# Fitting a minibinder to a gliding motility-associated protein

The surface this binder covers is a stretch of strands and loops, largely hydrophobic with polar and charged residues mixed in, on a gliding motility-associated C-terminal domain-containing protein from Bacteroidota. All structures and binding outcomes here are computed, not measured.

Target: MARIVADAGPADTNVVLGQPLLLNATGSSIYQWTPATWLNNPNIFNPLSLPQESIQYVVRVSNPQGCFDTDTINVKLFKIDPDLLVPTAFSPDGDGVNDVFRPIVIGMKSLNSFKVYNRWGQLVFSTTQVNNGWDGSFKGAPQSAGSFVWEAEGVTYLDRKVKKKGSVILIR

Starting minibinder, 66 residues: DNFYYEYIYKLQEALKNGDEKELRETIQEIEQALKNGDMSKDDRDIVYQIYLWAKDQLYERFIKNQ

Structure prediction before any mutation:
């Protein structure tokens, strides 16, 4: 007995308004998504969705012989304001907790830059990668406890630049 | 993925509305989630930073000038 197991991926997913969601189903050769609302093409395995509200999609996966199965994905849409959340202090003591200083990127498609400066205006850390953070060192030397200045720039799903700056306390 | 978007939404709405009670309740909800330990290390790091940020907002908005 030929058995189809439709798999729409995780049963629940969370997106921000403006964020594209690439659906990705598996199980056989023929795919049909319902509803077609906000999909670029409901008849492929991997349509792109631009949801405007929370929505449930059902994929029907079948073969030319007429066997089929269905699976469901629940898309929850959040109308949140994009932001870069930056801690006010960090303690790079090597215990695996709060050891790096980095922004948490909320509702943005990318981070253009994250930079940290000492009180003399020297650049001590720079990255364009979300997962990178400053460990409190400069040129191999741990920096003394004190205040540092940071700036960050991200791009929203509506292609708007968000720039923020502030200070952080390095605690030793 | 991105389950913490609900936390962000609740926090932002509470701040927009000046709703100290909702802000405090959401912070408590996040604190309990961190204690339960049911999330990945990467997710926990993100949620912990959201928690610290939310406490800063509570202080700046409702405590600092009281």
């Amino acid at each position: 007995m030929a058995r189809i197991v439709a798999d729409a991926g995780p049963a629940d997913t969370n997106v921000v308004l403006g964020q594209p969601l690439l659906l990705n189903a598996t199980g056989s050769s023929i795919y049909q998504w319902t509803p077609a609302t906000w999909l670029n093409n409901p008849n492929i395995f991997n349509p792109l969705s631009l949801p405007q509200e929370s929505i449930q999609y059902v994929v029907r996966v079948s073969n030319p012989q007429g066997c089929f199965d269905t699976d469901t994905i629940n898309v929850k849409l959040f109308k949140i304001d994009p932001d870069l959340l930056v801690p006010t202090a960090f303690s790079p003591d090597g215990d695996g907790v709060n050891d790096v200083f980095r922004p948490i990127v909320i509702g943005m498609k990318s981070l253009n830059s994250f930079k940290v400066y000492n009180r003399w205006g020297q650049l001590v850390f720079s990255t364009t990668q979300v997962n990178n953070g400053w460990d409190g060192s400069f040129k191999g030397a741990p920096q003394s406890a004190g205040s540092f200045v940071w700036e960050a720039e991200g791009v929203t799903y509506l292609d708007r630049k968000v720039k923020k700056k502030g200070s952080v306390i390095l605690i030793r | 993925d991105n389950f913490y978007y609900e936390y962000i939404y609740k926090l932002q709405e509470a701040l927009k509305n000046g709703d100290e009670k909702e802000l405090r309740e959401t912070i408590q909800e996040i604190e309990q989630a961190l204690k339960n330990g049911d999330m990945s290390k990467d997710d926990r790091d993100i949620v912990y930073q959201i928690y610290l940020w939310a406490k800063d907002q509570l202080y700046e908005r409702f405590i600092k000038n009281q």

Initially, binder helix 1 lies against target V16, F78, I80 and I106, while helix 3 meets L85, T88, N98 and I104. Every mutation is in the binder, and each design is made from and compared with the baseline, the best design so far.

## Design 1

Problem: Y5 in helix 1 rests on target N14, V15, V16, F78 and I80; W53 in helix 3 rests on target L85. Does Y5->Q with W53->L reduce predicted binding?

Solution: Yes, it reduces it greatly. Q5 keeps only target V16 and I80, while L53 still meets L85. Losing aromatic surface probably hurts, but the mutations cannot be judged separately.

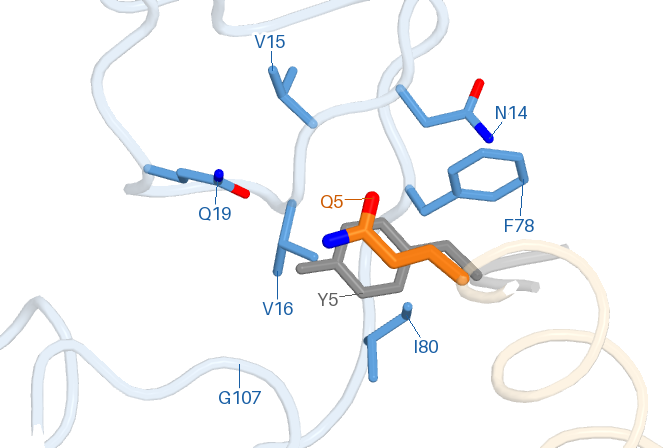
Y5->Q near target V16, F78 and I80, with the old side chain gray, the new one orange and target residues blue. Only one of the repeated predictions is pictured each time, with dashes for its possible hydrogen bonds; a bond that most other predictions lack is treated as absent in the text.

## Design 2

Problem: Could Y5->I alone, replacing the ring that spans target N14 to V16, F78 and I80, give a tighter predicted hold?

Solution: No, the hold stays similar. I5 touches target V16 and F78, and binder N2 gains a backbone hydrogen bond to target N14. A smaller hydrophobe apparently suffices.

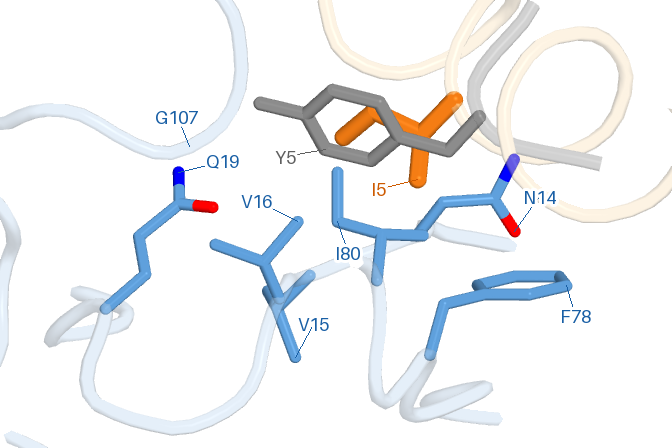
Y5->I near target V16, F78 and I80.

## Design 3

Problem: Y5 covers the target's V16 and F78 patch, and K16 in helix 1 forms a salt bridge with target D81. Tighter or looser predicted binding after Y5->F with K16->P?

Solution: Looser. F5 keeps the tyrosine's contacts, but P16 has no lasting partner. Proline removes the charge and tends to disrupt helices, making it the likelier, though unproven, cause.

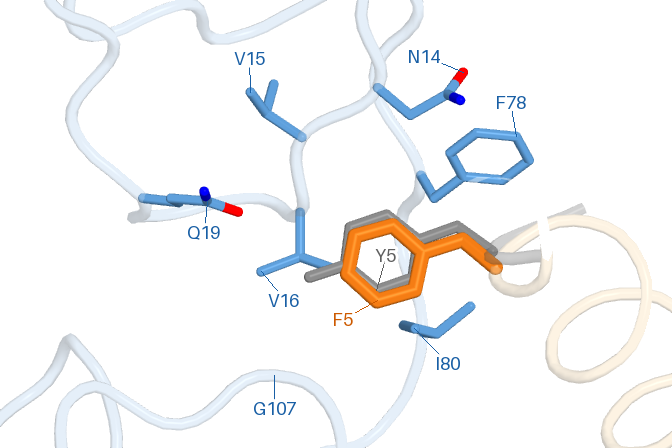
Y5->F near target N14, V16, F78 and I80.

## Design 4

Problem: I8 in helix 1 sits against target I80 and I106. Would the I8->H variant be expected to bind more weakly than the baseline, or more strongly?

Solution: More weakly, most likely. H8 keeps I106 but loses I80, and binder Y5 and I50 also reach target I106. A polar ring seems ill suited between these hydrophobic side chains.

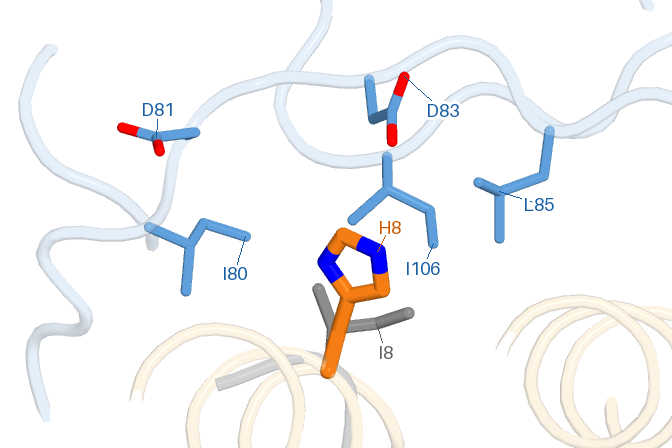
I8->H near target I80 and I106.

## Design 5

Problem: Q12 in helix 1 touches target D81 and hydrogen-bonds to its backbone; D45 in helix 3 has no consistent partner. After Q12->I with D45->S, does the modelled binder bind more or less avidly?

Solution: More avidly, it seems, and this becomes the baseline. I12 only grazes target I80, and S45 target R102. Binder I50 gains target I104, while Y5 loses target I80 and K16 its salt bridge. These contacts do not explain the gain or credit either mutation.

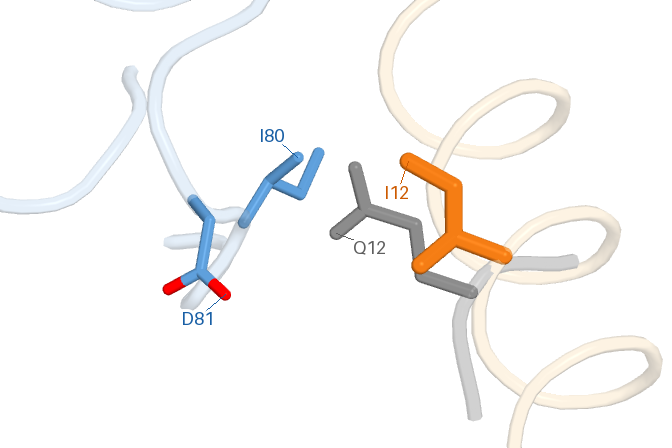
Q12->I near target I80 and D81.

## Design 6

Problem: D1, in the opening loop, makes a backbone hydrogen bond to target N14. Does D1->E do anything to predicted binding at all?

Solution: Not really, it's neutral. E1 touches target P10 and T13 and pairs backbones with D12 and N14. Contacts at a presumably flexible terminus may be worth little.

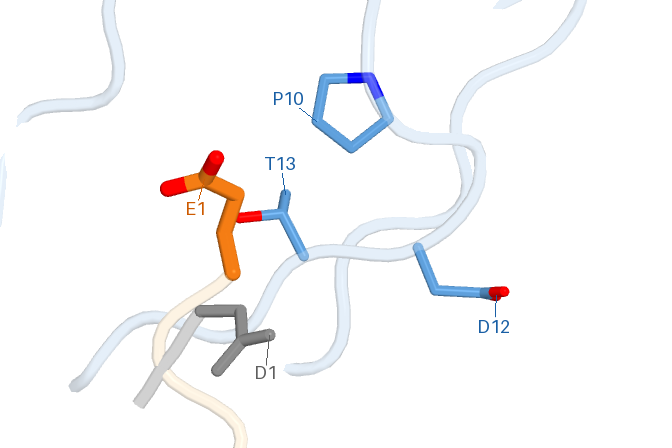
D1->E near target P10, D12 and T13.

## Design 7

Problem: In helix 1, E6 touches target F78 and forms a salt bridge with K76; Y9 lies on target F78 and I80. Does E6->R with Y9->Q reduce predicted binding?

Solution: No, binding holds. Both replacements keep the packing, although the salt bridge disappears. Covering F78 may matter more than pairing charges.

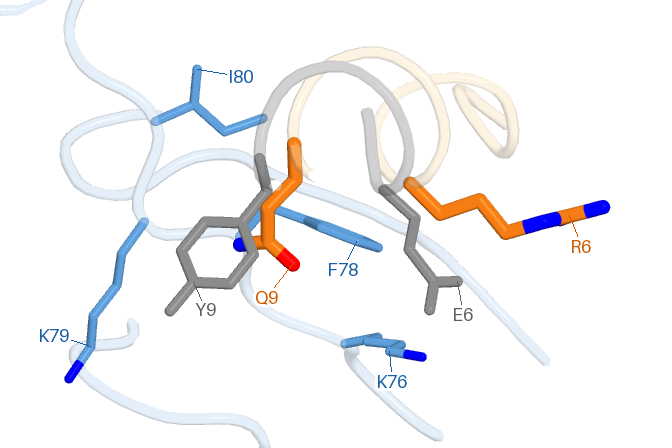
Y9->Q and E6->R near target K76, F78 and I80.

## Design 8

Problem: Could Y9->L, removing the ring that lies on target F78 and I80, tighten the modelled hold?

Solution: No, the hold stays similar. L9 meets the same residues, suggesting that this spot needs no aromatic ring.

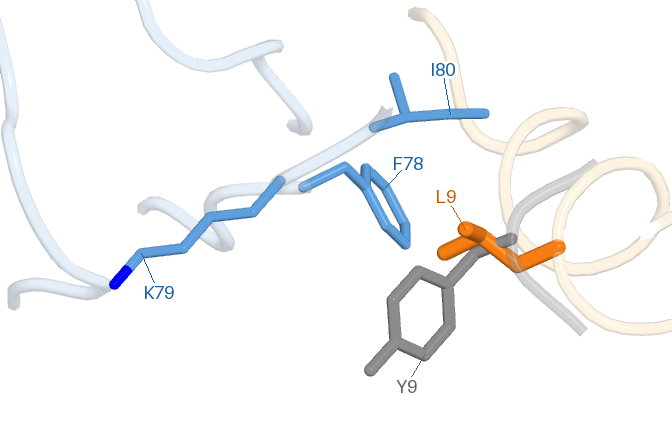
Y9->L near target F78 and I80.

## Design 9

Problem: Q49 in helix 3 touches target I104 and hydrogen-bonds to the backbone of V100. Tighter or looser predicted binding after Q49->M?

Solution: Much tighter, making this the new baseline. M49 nestles among target P87, F101, R102 and I104. Binder Y4 and Y5 also gain hydrogen bonds to the backbones of target V105 and G107, respectively. Flexible, nonpolar methionine probably fills this largely hydrophobic site better than an amide can.

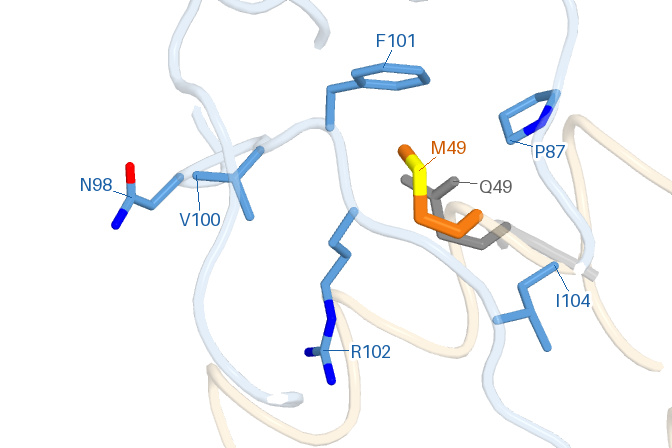
Q49->M near target P87, F101, R102 and I104.

## Design 10

Problem: Y5 now touches target V16, F78, I80 and I106 and bonds to G107, while K16 lacks a steady partner. Would Y5->I with K16->E bind more weakly than the baseline in the model, or more strongly?

Solution: Far more weakly, most likely. No reliable bound arrangement emerges, so contacts cannot be read. Y5->I was tolerated earlier, which casts suspicion on E16, perhaps repelled by target D81, but that mutation is not isolated.

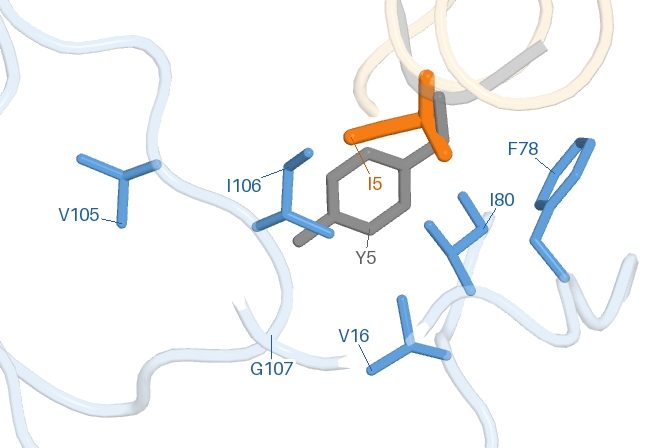
Y5->I, overlaid on the earlier design's pose, near target V16, F78, I80 and I106.

## Design 11

Problem: L52 in helix 3 lies against target P87 and F90. After L52->I, is the binder predicted to bind more or less avidly?

Solution: Far less avidly, it seems. I52 keeps P87 but loses F90; the hydrogen bonds from binder Y4 and Y5 also vanish, as does the salt bridge from R44 to target D95. Isoleucine branches closer to the backbone and probably cannot match leucine's reach.

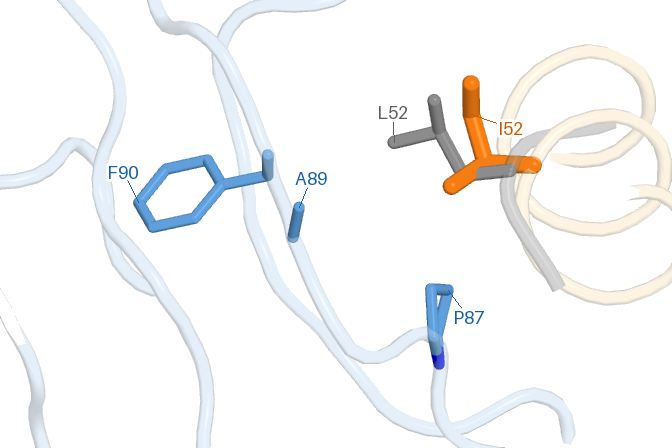
L52->I near target P87 and F90.

## Design 12

Problem: Y5 spans target V16, F78, I80, I106 and G107, and I50 in helix 3 touches target I104. Does Y5->I with I50->V do anything to computed binding?

Solution: Not really, it's neutral. I5 retains target V16 and F78, and V50 still meets I104. Both sites apparently accept smaller hydrophobes, which further implicates K16->E in design 10.

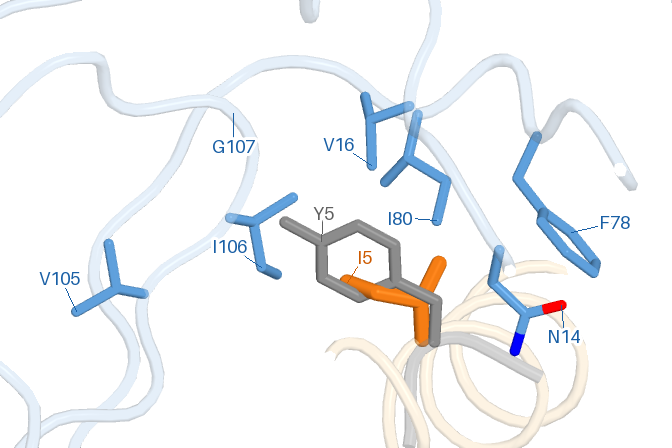
Y5->I near target V16, F78, I80 and I106.

## Design 13

Problem: Does Y9->F, removing the hydroxyl from the ring on target F78 and I80, reduce predicted binding?

Solution: No, binding holds. F9 keeps both contacts, so the hydroxyl looks dispensable. The Y4, Y5 and R44 polar links disappear here too, suggesting that their loss alone does not explain design 11.

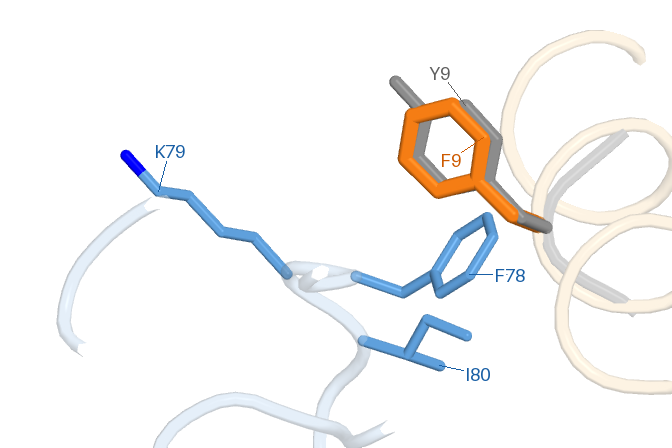
Y9->F near target F78 and I80.

## Design 14

Problem: S45 in helix 3 now hydrogen-bonds to target R102. Could S45->I give a tighter predicted hold?

Solution: No, a looser hold. I45 leans on target V100 and R102 but cannot make the side-chain hydrogen bond. A small polar residue seems better suited beside this arginine.

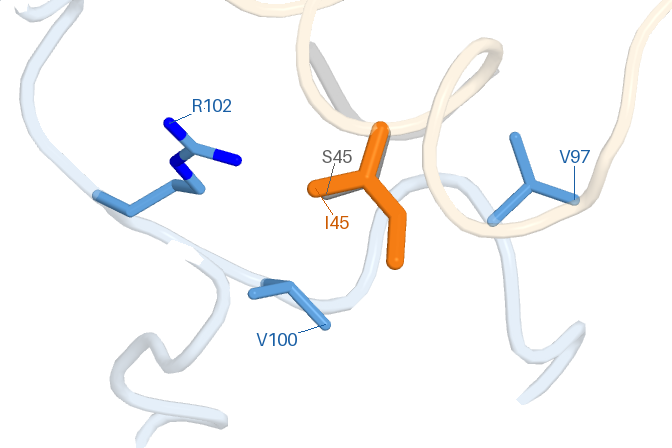
S45->I near target V100 and R102.

## Design 15

Problem: D42 in helix 3 just brushes target R102 and N131. Tighter or looser computed binding after D42->N?

Solution: Neither, really. N42 hydrogen-bonds to R102, perhaps merely offsetting the lost charge attraction.

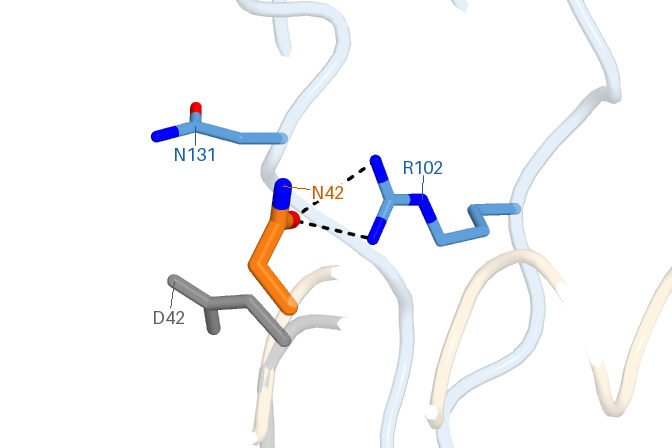
D42->N near target R102 and N131.

## Design 16

Problem: F3 in helix 1 skims target N14. Would the F3->Q variant be predicted to bind more weakly than the baseline, or more strongly?

Solution: Probably neither; the two are roughly equal. Q3 makes the same glancing contact, so this side chain likely contributes little.

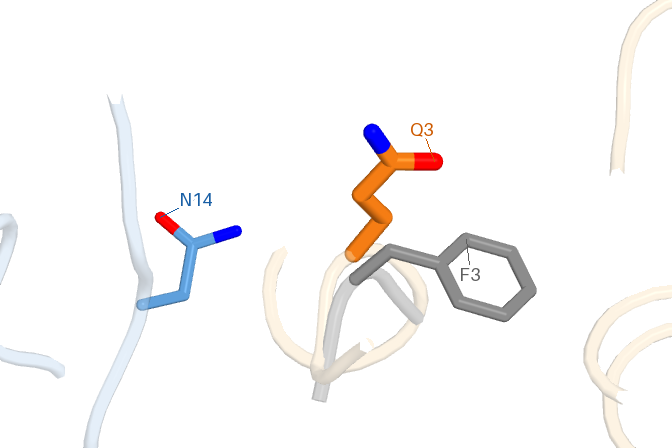
F3->Q near target N14.

## Design 17

Problem: I8 now touches target I80, I104 and I106, and R44 in helix 3 pairs with target D95. After I8->V with R44->D, does the modelled binder bind more or less avidly?

Solution: Much less avidly, it seems. V8 loses I104, D44 only brushes target V97 and N98, and binder S45 loses its bond to target R102. Poorer packing or a negative charge near the target's acidic loop could be responsible, or both.

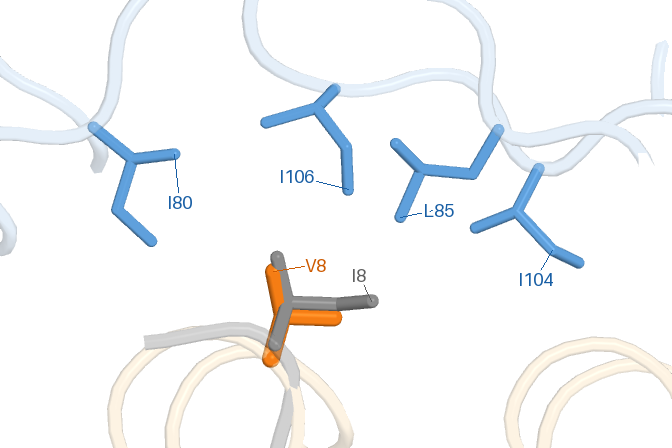
I8->V near target I80, I104 and I106.

## Design 18

Problem: D56 in helix 3 sits against target T88, hydrogen-bonding to its backbone and side chain. Does D56->N do anything to predicted binding?

Solution: Yes, it weakens it sharply. N56 hardly meets T88, and those bonds are gone. The carboxylate accepts hydrogen bonds at both oxygens, an arrangement the neutral amide probably cannot replace.

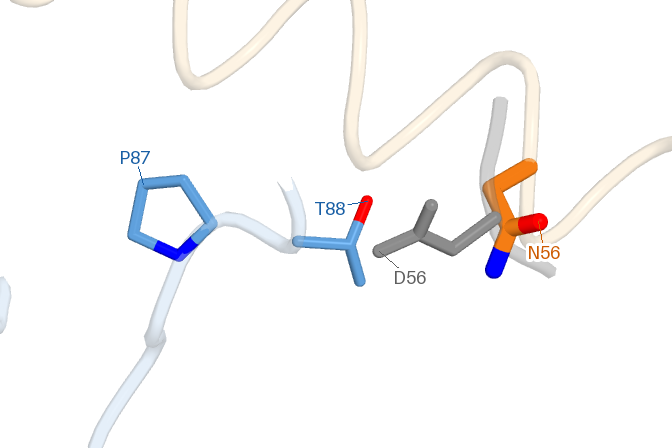
D56->N near target P87 and T88.

## What the target wants

The best design is design 9, which carries Q12->I, D45->S and Q49->M and is predicted to bind far better than the start.

Final sequence: DNFYYEYIYKLIEALKNGDEKELRETIQEIEQALKNGDMSKDDRSIVYMIYLWAKDQLYERFIKNQ

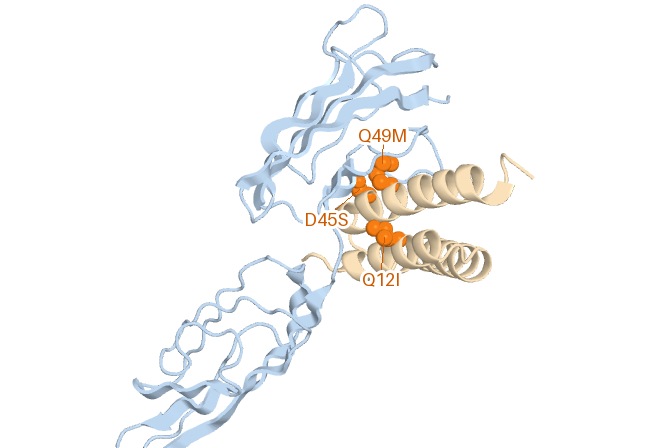
The final complex, with the target pale blue, the binder pale orange and side chains that differ from the start as orange spheres.

The predictions favor an interface anchored by binder helix 3: methionine at 49 among target P87, F101 and I104, leucine at 52 reaching F90, aspartate at 56 gripping T88, and a small polar residue at 45 beside R102. On helix 1, they favor isoleucine at 8 against target I80, I104 and I106, and a hydrophobe at 5 over V16 and F78. Binder positions 1, 3, 6, 9, 42 and 50 tolerate the substitutions tried.

The predictions disfavor histidine at 8, isoleucine at 45 or 52, and asparagine at 56. With less certainty, because the evidence comes from paired mutations, they favor keeping binder W53 and R44 and avoiding proline or glutamate at 16.